Substitutions in a minibinder against a Bdellovibrionales thioesterase

A phenylalanine on a strand of the target lies where a helix and a strand of the binder come together. The target is a thioesterase from Bdellovibrionales, possibly one domain of the full protein, and the binder is a 66-residue minibinder. All structures and binding effects here are model predictions, and experiments might show something different.

Target sequence: MSFKYEVVIKEHHLDSYGHVNNANYMSLYEEARWEAITSGGYGYKKVQQTGFGPVVLGAEIKFLKELKLRETITITVEMLSAEGKIFKIKQQMLKADQEVASEAIFTAGFFDLKNRKLVLPTEEWLKAIELTK

Starting design: GEAEARAFAENVVRDFLEKQGKVAIPPEDWFVNIEVEPSPDGSGNYDATIRMETKELQEAEEEMAQ

A model of the two together, with the target as the first chain:
Amino acid sequence: MSFKYEVVIKEHHLDSYGHVNNANYMSLYEEARWEAITSGGYGYKKVQQTGFGPVVLGAEIKFLKELKLRETITITVEMLSAEGKIFKIKQQMLKADQEVASEAIFTAGFFDLKNRKLVLPTEEWLKAIELTK
Amino acid sequence: GEAEARAFAENVVRDFLEKQGKVAIPPEDWFVNIEVEPSPDGSGNYDATIRMETKELQEAEEEMAQ
């Protein structure tokens, strides 16, 4: 079962021409991932406490339909796989009628953030991301 | 159009890479490919696809394949 994050497109998401700002697509995807991770017990406070957290290492992102002001969308978060030091996360941006406006696969790793080094996930991290299955 | 879809995707990449340089993976360590194709729905619109990966990911995947 995928995690779902509902967001309404607001004025601060728009550029000066009234379109969703390019940077906000990635930020919205990231917001949804952090909501899912936080609900699994490994939010920002845990990252600060431990010094270990996720880092995006790759992505495949498709932009299919425009997002419009005051539109409510659902951003999904689904753990696809976890293998060794690498895990993959599927996300979609869904319109109210379930039309897919964007979809993405993010590839991430678990990092020792102080040393900027990719490490094997801890048991605590693995438990937190299983909630997105 | 096609040029607009490509420019949009290029801007998404630029903004993302600038942010990542402050976190863990500097912009120069990313490999990026952008494809723009006509939308299959017959609308005359274009779909943009961004594919990005880091050197760190490539190395990790090679290690797992060994």

The binder's second strand pairs with the target backbone at Leu57, Ala59, Ile61 and that phenylalanine, Phe63. Its first helix lies against target Asn22, Tyr25 and Met26, and its second helix reaches target Ile86. Every substitution is in the binder, and each design is built on and compared with the incumbent, the best design so far.

Design 1 makes Asn11His, Lys22Gly, Trp30Leu and Thr54Met. Asn11 rests on target Asn22, Lys22 has no stable partner, Trp30 covers target Val56 and Leu57, and the Thr54 side chain hydrogen-bonds to the target Leu57 backbone. Predicted binding is reduced, so the start stays. His11 gains a hydrogen bond to target Asn22, but Leu30 loses contact and Met54 lacks the side-chain bond. Removing the aromatic ring or the hydroxyl may be the cost.

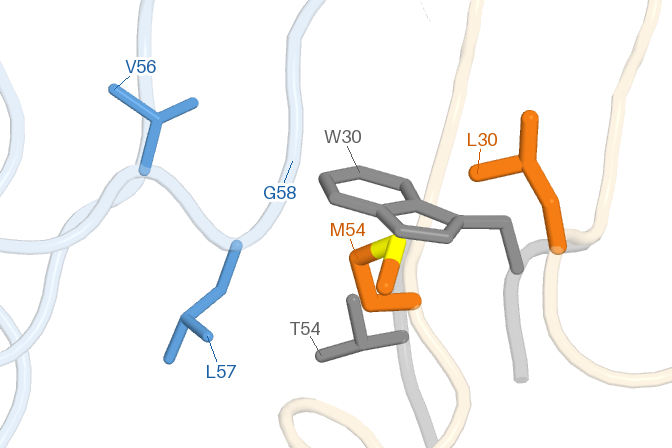
Thr54Met and Trp30Leu beside target Val56, Leu57 and Gly58, with old side chains in gray, new ones in orange and target residues in blue. Here and below, any dashes link polar atoms that lie close in one sampled model; some don't hold up in repeat predictions, and the text doesn't count them.

Design 2 combines Ala24Asp, Asp41Gln and Met64His. Ala24 touches target Val55, Asp41 forms a salt bridge from a loop to target Lys65, and Met64 lies on target Glu83 and Ile86. Predicted binding is about unchanged, and the incumbent stands. Asp24 keeps its contact, while Gln41 and His64 only graze the target, suggesting that the bridge and the methionine contribute little.

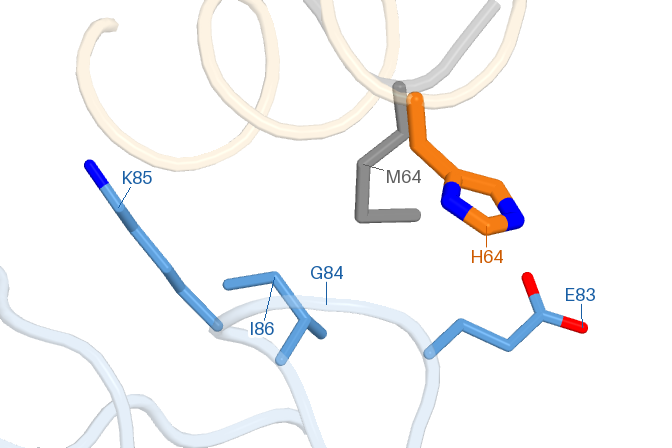
Met64His with target Glu83, Gly84, Lys85 and Ile86.

Design 3 carries Phe16Pro, Val23Arg, Asp47Glu and Ile50Val. In the first helix, Phe16 meets target Met26 and Val23 skims target Arg116; in the second strand, Asp47 and Ile50 touch target Leu64 and Phe63, respectively. It scores below the incumbent and is dropped. The contacts persist and do not explain the loss, though proline may disturb the helix and valine may fill less space beside target Phe63.

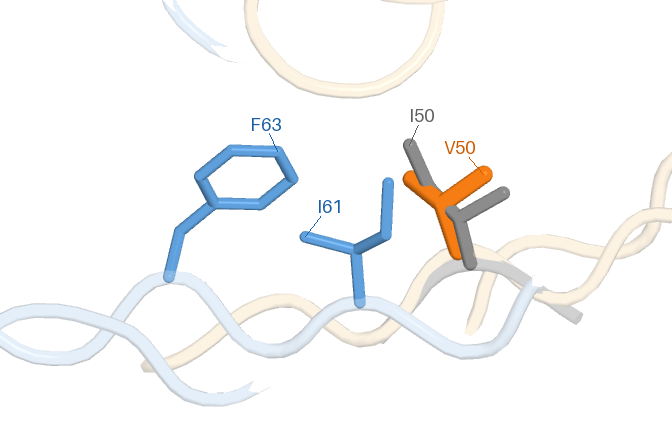
Ile50Val next to target Ile61 and Phe63.

Design 4 tries Trp30Phe, Thr49Val and Met64Phe. Trp30 sits on target Val56 and Leu57, Thr49 on target Lys62, and Met64 on target Glu83 and Ile86. It scores about level with the incumbent and is not kept. Phe30 just brushes target Val56, Val49 keeps its partner, and Phe64 shifts to target Gly84. A smaller aromatic seems tolerable at position 30, although new contacts elsewhere, including a salt bridge from Glu63 to target Lys85, could be compensating.

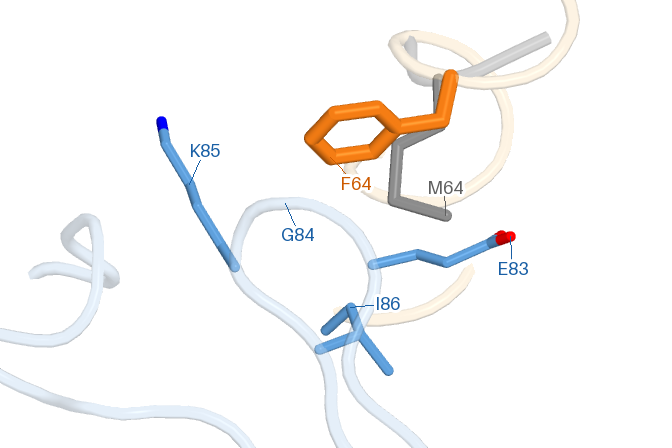
Met64Phe beside target Glu83 through Ile86.

Design 5 introduces Phe16Tyr, Met52Trp and Leu57Phe. Phe16 touches target Met26, Met52 pairs with the target Ala59 backbone, and binder Leu57 nestles among target Leu57, Ile86 and Thr107. The result is a large predicted loss. Tyr16 and Phe57 keep their partners, while Trp52 spreads over target Val56 through Ala59 and Trp30 loses its hold there. The added bulk may crowd an already occupied surface.

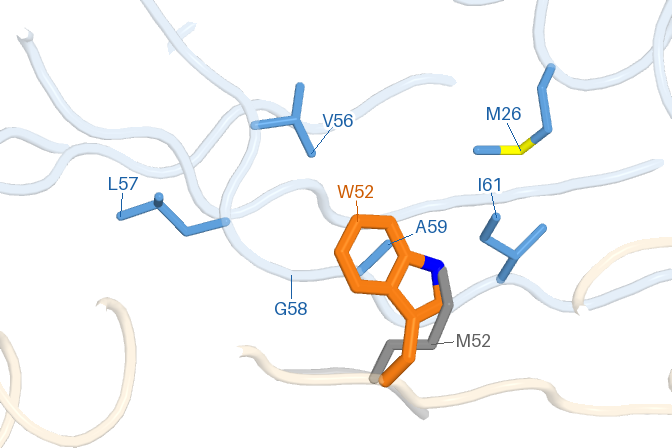
Met52Trp among target Met26, Val56 through Ala59, and Ile61.

Design 6 makes Gln20Asn, Asp47Gln, Arg51Asp and Glu53Ile. Gln20 has no lasting contact, Asp47 touches target Leu64, Arg51 forms a salt bridge with target Glu60, and Glu53 skims target Leu57 and Gly58. Predicted binding holds roughly steady, and the incumbent remains. Asp51 now puts a negative charge near target Glu60, while the other contacts change little. The bridge is probably dispensable, as solvent-exposed ion pairs often are.

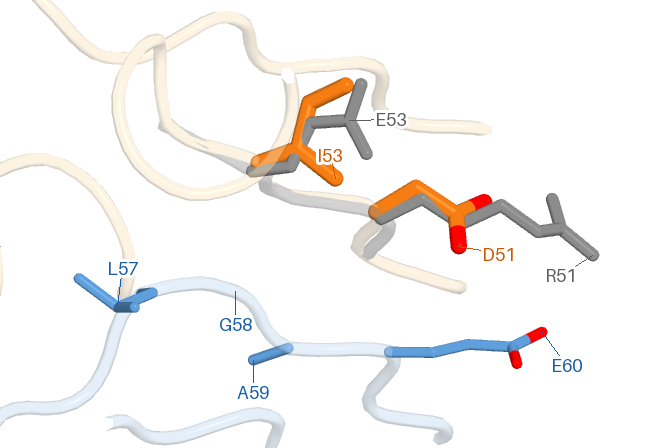
Arg51Asp and Glu53Ile along target Leu57 through Glu60.

Design 7 brings Ala24Leu, Asp47His and Glu53Gln. Ala24 meets target Val55, Asp47 meets target Leu64, and Glu53 grazes target Leu57 and Gly58. There is no clear predicted gain or loss, so nothing carries forward. Leu24 extends to target Phe111 and Arg116, His47 hydrogen-bonds to the target Leu64 backbone, and Gln53 stays peripheral. These extra contacts appear to add little.

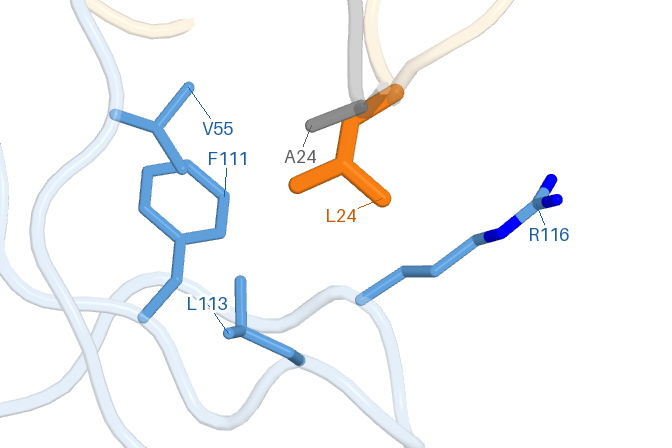
Ala24Leu with target Val55, Phe111, Leu113 and Arg116.

Design 8 combines Val13Ala, Glu53Lys and Thr54Ser. Val13 has no stable target contact, Glu53 skims target Leu57 and Gly58, and Thr54 bonds to target Leu57 through both backbone and hydroxyl. The set is predicted to boost binding and becomes the incumbent. Ser54 keeps both hydrogen bonds, and Ala13 and Lys53 gain no contacts. Elsewhere, binder Glu56 settles onto target Leu57 and Phe111, and Trp30 leaves target Val56. The second helix may sit better, but no single substitution can be credited.

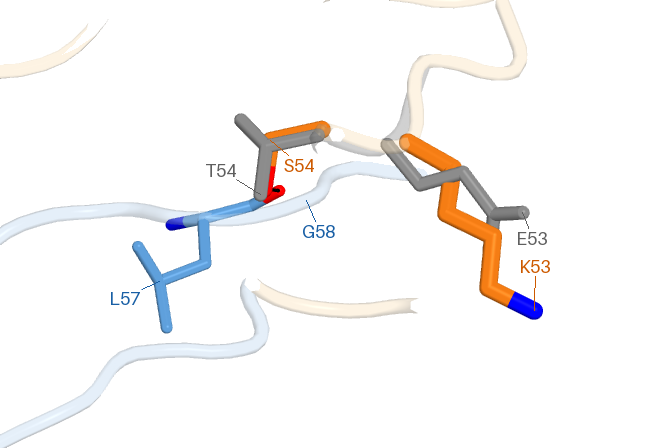
Thr54Ser and Glu53Lys beside target Leu57 and Gly58.

Design 9 tries Leu17Val, Val23Ile, Glu56Leu and Glu61Leu. Leu17 and Glu61 lack regular target partners, Val23 now touches target Val55, and Glu56 lies on target Leu57, Phe111 and Leu118. Predicted binding is improved, and all four substitutions carry forward. Leu56 rests on the two target leucines, and the Ile23 backbone bonds to target Arg116. Binder Gln20, itself unaltered, now has hydrogen bonds to target Glu30, Arg33 and the Met26 backbone. Leucine plausibly suits the nonpolar patch better than a carboxylate, though the Gln20 network may also contribute.

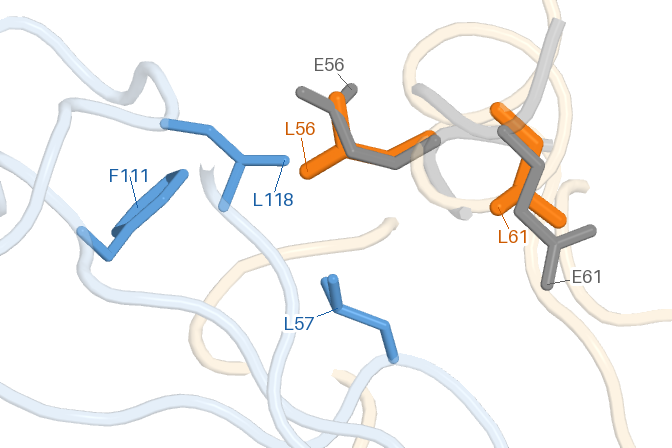
Glu56Leu and Glu61Leu, shown with target Leu57, Phe111 and Leu118.

Design 10 carries Phe8Asn, Ile23Tyr, Trp30Met and Asp47Ser. Phe8 fits against target Asn22, Tyr25 and Phe63, the Ile23 backbone bonds to target Arg116, Trp30 covers target Leu57 and Gly58, and Asp47 touches target Leu64. It scores far below the incumbent. Asn8 reaches neither aromatic ring, Tyr23 keeps the backbone bond, and Met30 and Ser47 make only glancing contact. The Gln20 network disappears as binder Lys19 pairs with target Glu30. Lost aromatic packing is a likely cause.

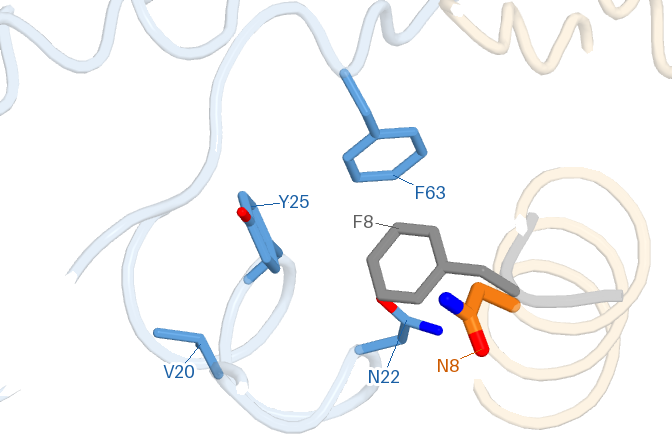
Phe8Asn among target Val20, Asn22, Tyr25 and Phe63.

Design 11 makes Asn11Ser, Val12Asn, Ile25Leu and Glu63Asp. Asn11 touches target Asn22, Val12 sits among target Asn22, Met26 and Phe63, Ile25 meets target Leu57, and Glu63 forms a salt bridge with target Lys85. Predicted binding is sharply reduced. Asn12 bonds to the target Tyr25 backbone but, of its old partners, keeps only Phe63. The other three positions lose most or all contact, and the Gln20 network goes. A polar amide probably fits poorly in the largely hydrophobic space that valine fills.

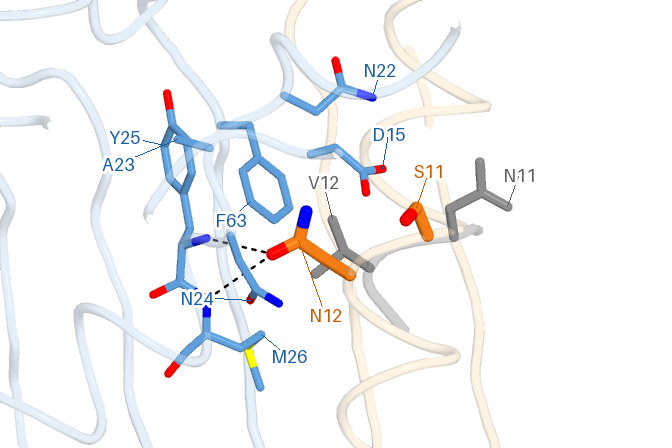
Val12Asn and Asn11Ser near target Asp15, Asn22, Tyr25, Met26 and Phe63.

Design 12 introduces Asp15Met, Ile50Arg, Arg51Tyr and Ser54Val. Binder Asp15 touches target Ala23, while along the paired strand Ile50 meets target Ile61 and Phe63, Arg51 target Glu60, and Ser54 target Leu57. A large predicted loss follows. The binder cannot be placed reliably, so there are no new contacts to interpret. Burying a charge beside target Phe63 is one plausible cause, and removing the Ser54 hydroxyl is another.

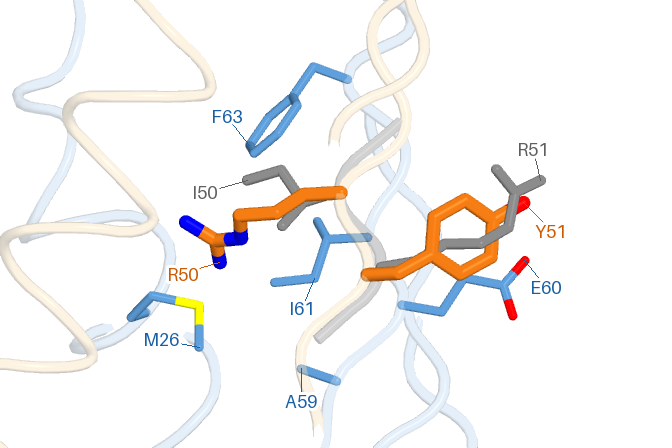
Ile50Arg and Arg51Tyr, shown with target Met26, Glu60, Ile61 and Phe63.

Design 13 brings Phe8Met, Phe16Met and Ile23Val, all in the first helix. Phe8 contacts target Asn22, Tyr25 and Phe63, Phe16 contacts target Met26 and Val56, and the Ile23 backbone bonds to target Arg116. Together they are predicted to diminish binding. Met8 holds only target Phe63, Met16 adds target Ala59, Val23 keeps the bond, and the Gln20 network is lost. Flexible methionines may be incomplete replacements for flat, rigid rings.

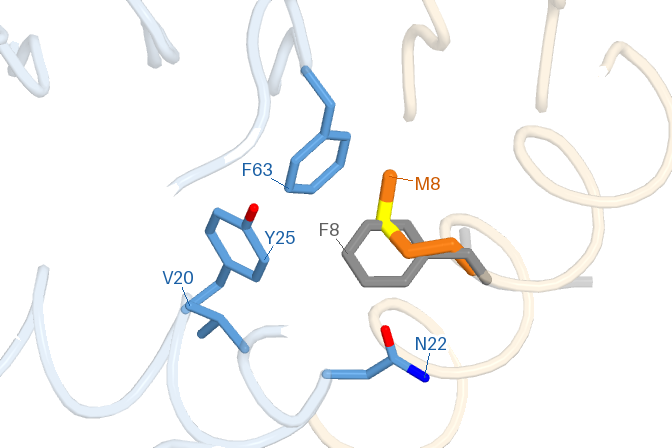
Phe8Met beside target Val20, Asn22, Tyr25 and Phe63.

Design 14 combines Asp15Thr, Ala48Lys, Leu56Tyr and Glu63Ile. Binder Asp15 rests on target Ala23, Ala48 pairs with the target Phe63 backbone, Leu56 touches target Leu57 and Leu118, and Glu63 bridges to target Lys85. It scores below the incumbent. Thr15 and Lys48 keep their partners, while Tyr56 trades target Leu57 for Phe111 and a hydrogen bond to the target Arg116 backbone. The salt bridge and the Gln20 network vanish, which may outweigh the additions.

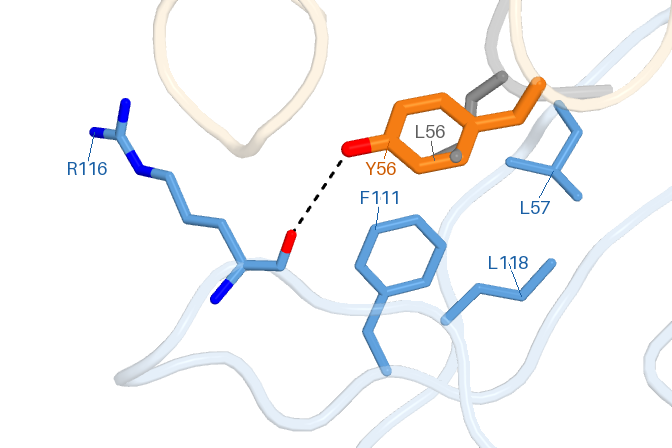
Leu56Tyr with target Leu57, Phe111, Arg116 and Leu118.

Design 15 tries Asn11Glu, Phe16Val, Trp30Val and Thr49Tyr. Asn11 touches target Asn22, Phe16 target Met26 and Val56, Trp30 target Leu57 and Gly58, and Thr49 target Lys62. The set is predicted to diminish binding greatly. Glu11 and Tyr49 retain their contacts, but Val16 loses target Val56, Val30 falls out of contact, and Gln20 leaves its network. The valines are probably too small to replace the aromatics.

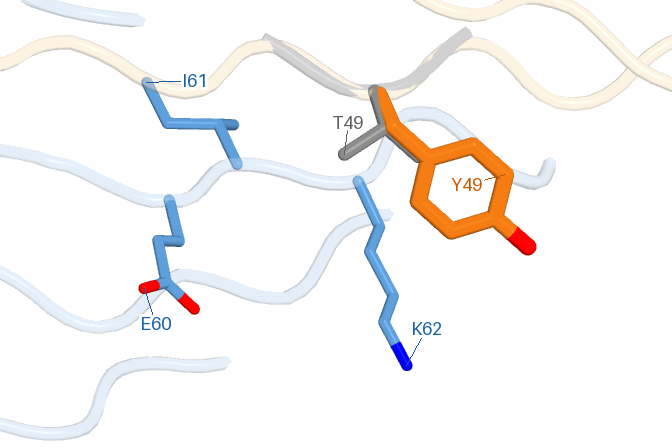
Thr49Tyr alongside target Glu60, Ile61 and Lys62.

Design 16 makes Gln20Ile, Trp30Ile and Arg51Gly. Gln20 bonds to target Met26, Glu30 and Arg33, Trp30 lies over target Leu57 and Gly58, and Arg51 pairs with target Glu60. The predicted loss is large. Ile20, whose side chain cannot hydrogen-bond, turns to target Val56, Ile30 loses contact, and Gly51 scarcely reaches the target. The missing amide and ring may both matter. Since design 6 tolerates aspartate at 51, any cost there more likely comes from glycine loosening the strand than from the broken bridge.

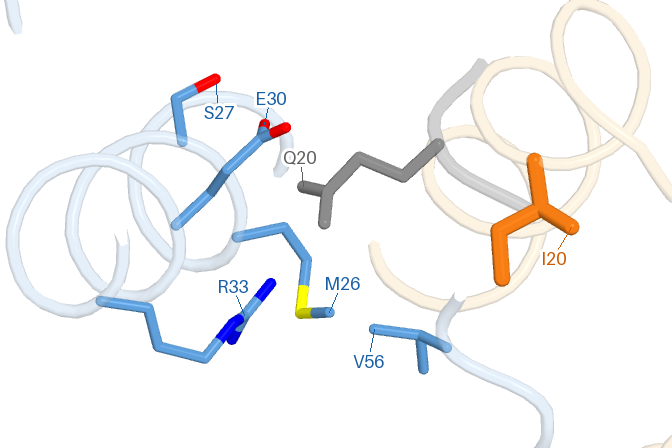
Gln20Ile among target Met26, Ser27, Glu30, Arg33 and Val56.

Design 17 carries Ala48Asp, Leu57Asn, Glu63Lys and Met64Gly. Ala48 pairs with target Phe63, binder Leu57 fits among target Leu57, Ile86 and Thr107, Glu63 bridges to target Lys85, and Met64 touches target Glu83. It scores far below the incumbent. Asp48 keeps the pairing, but Asn57 holds only target Leu57, Lys63 and Gly64 lose contact, and the Gln20 network is gone. The second helix has probably lost its hydrophobic anchor.

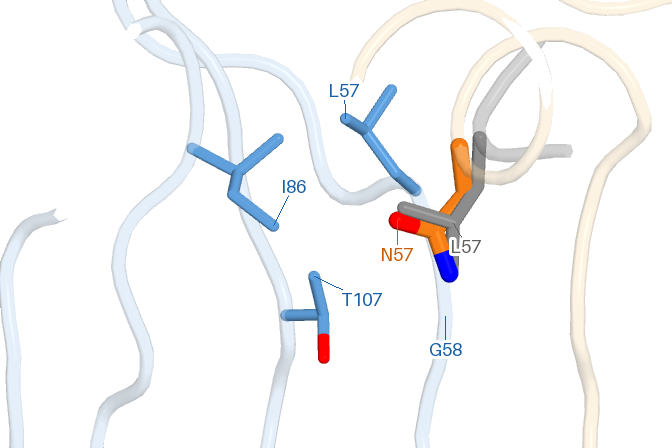
Leu57Asn facing target Leu57, Gly58, Ile86 and Thr107.

The overall best is design 9, which scores far above the start in predicted binding and has a confidently modelled interface. It carries Val13Ala, Leu17Val, Val23Ile, Glu53Lys, Thr54Ser, Glu56Leu and Glu61Leu.

Final design: GEAEARAFAENVARDFVEKQGKIAIPPEDWFVNIEVEPSPDGSGNYDATIRMKSKLLQEALEEMAQ

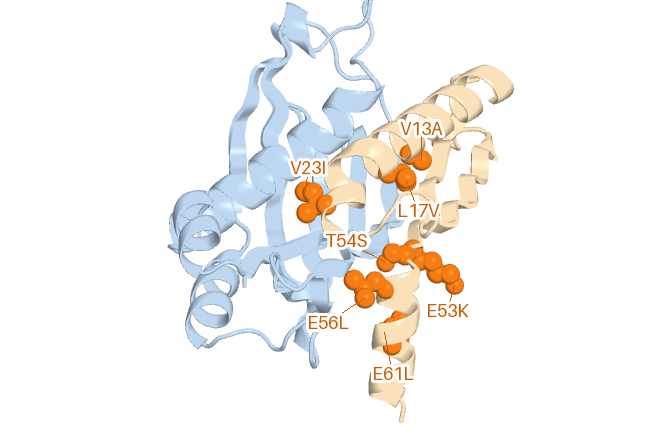
The whole final complex, with the target in pale blue, the binder in pale orange and side chains that differ from the start as orange spheres.

The predictions favor a binder whose positions 48, 50, 52 and 54 pair with the target backbone from Phe63 to Leu57, flanked by hydrophobic packing. Because the substitutions come in groups, each side-chain preference is an inference. Around target Phe63, Tyr25 and Met26, the favored binder residues are Phe8, Val12, Phe16 and Ile50. Around target Leu57, they are an aromatic at 30, a small hydroxyl side chain at 54, and leucines at 56 and 57. Glutamine suits position 20 when it can reach target Glu30 and Arg33, an arrangement easily lost through changes elsewhere.

Binder positions 24, 41, 47, 53 and 64 look permissive, and the salt bridges to target Glu60 and Lys65 seem optional. The predictions disfavor polar or charged residues at binder positions 8, 12, 50 and 57, nonaromatic replacements at 8, 16 and 30, extra bulk at 52 and 57 together, proline within the first helix, and glycine in the pairing strand.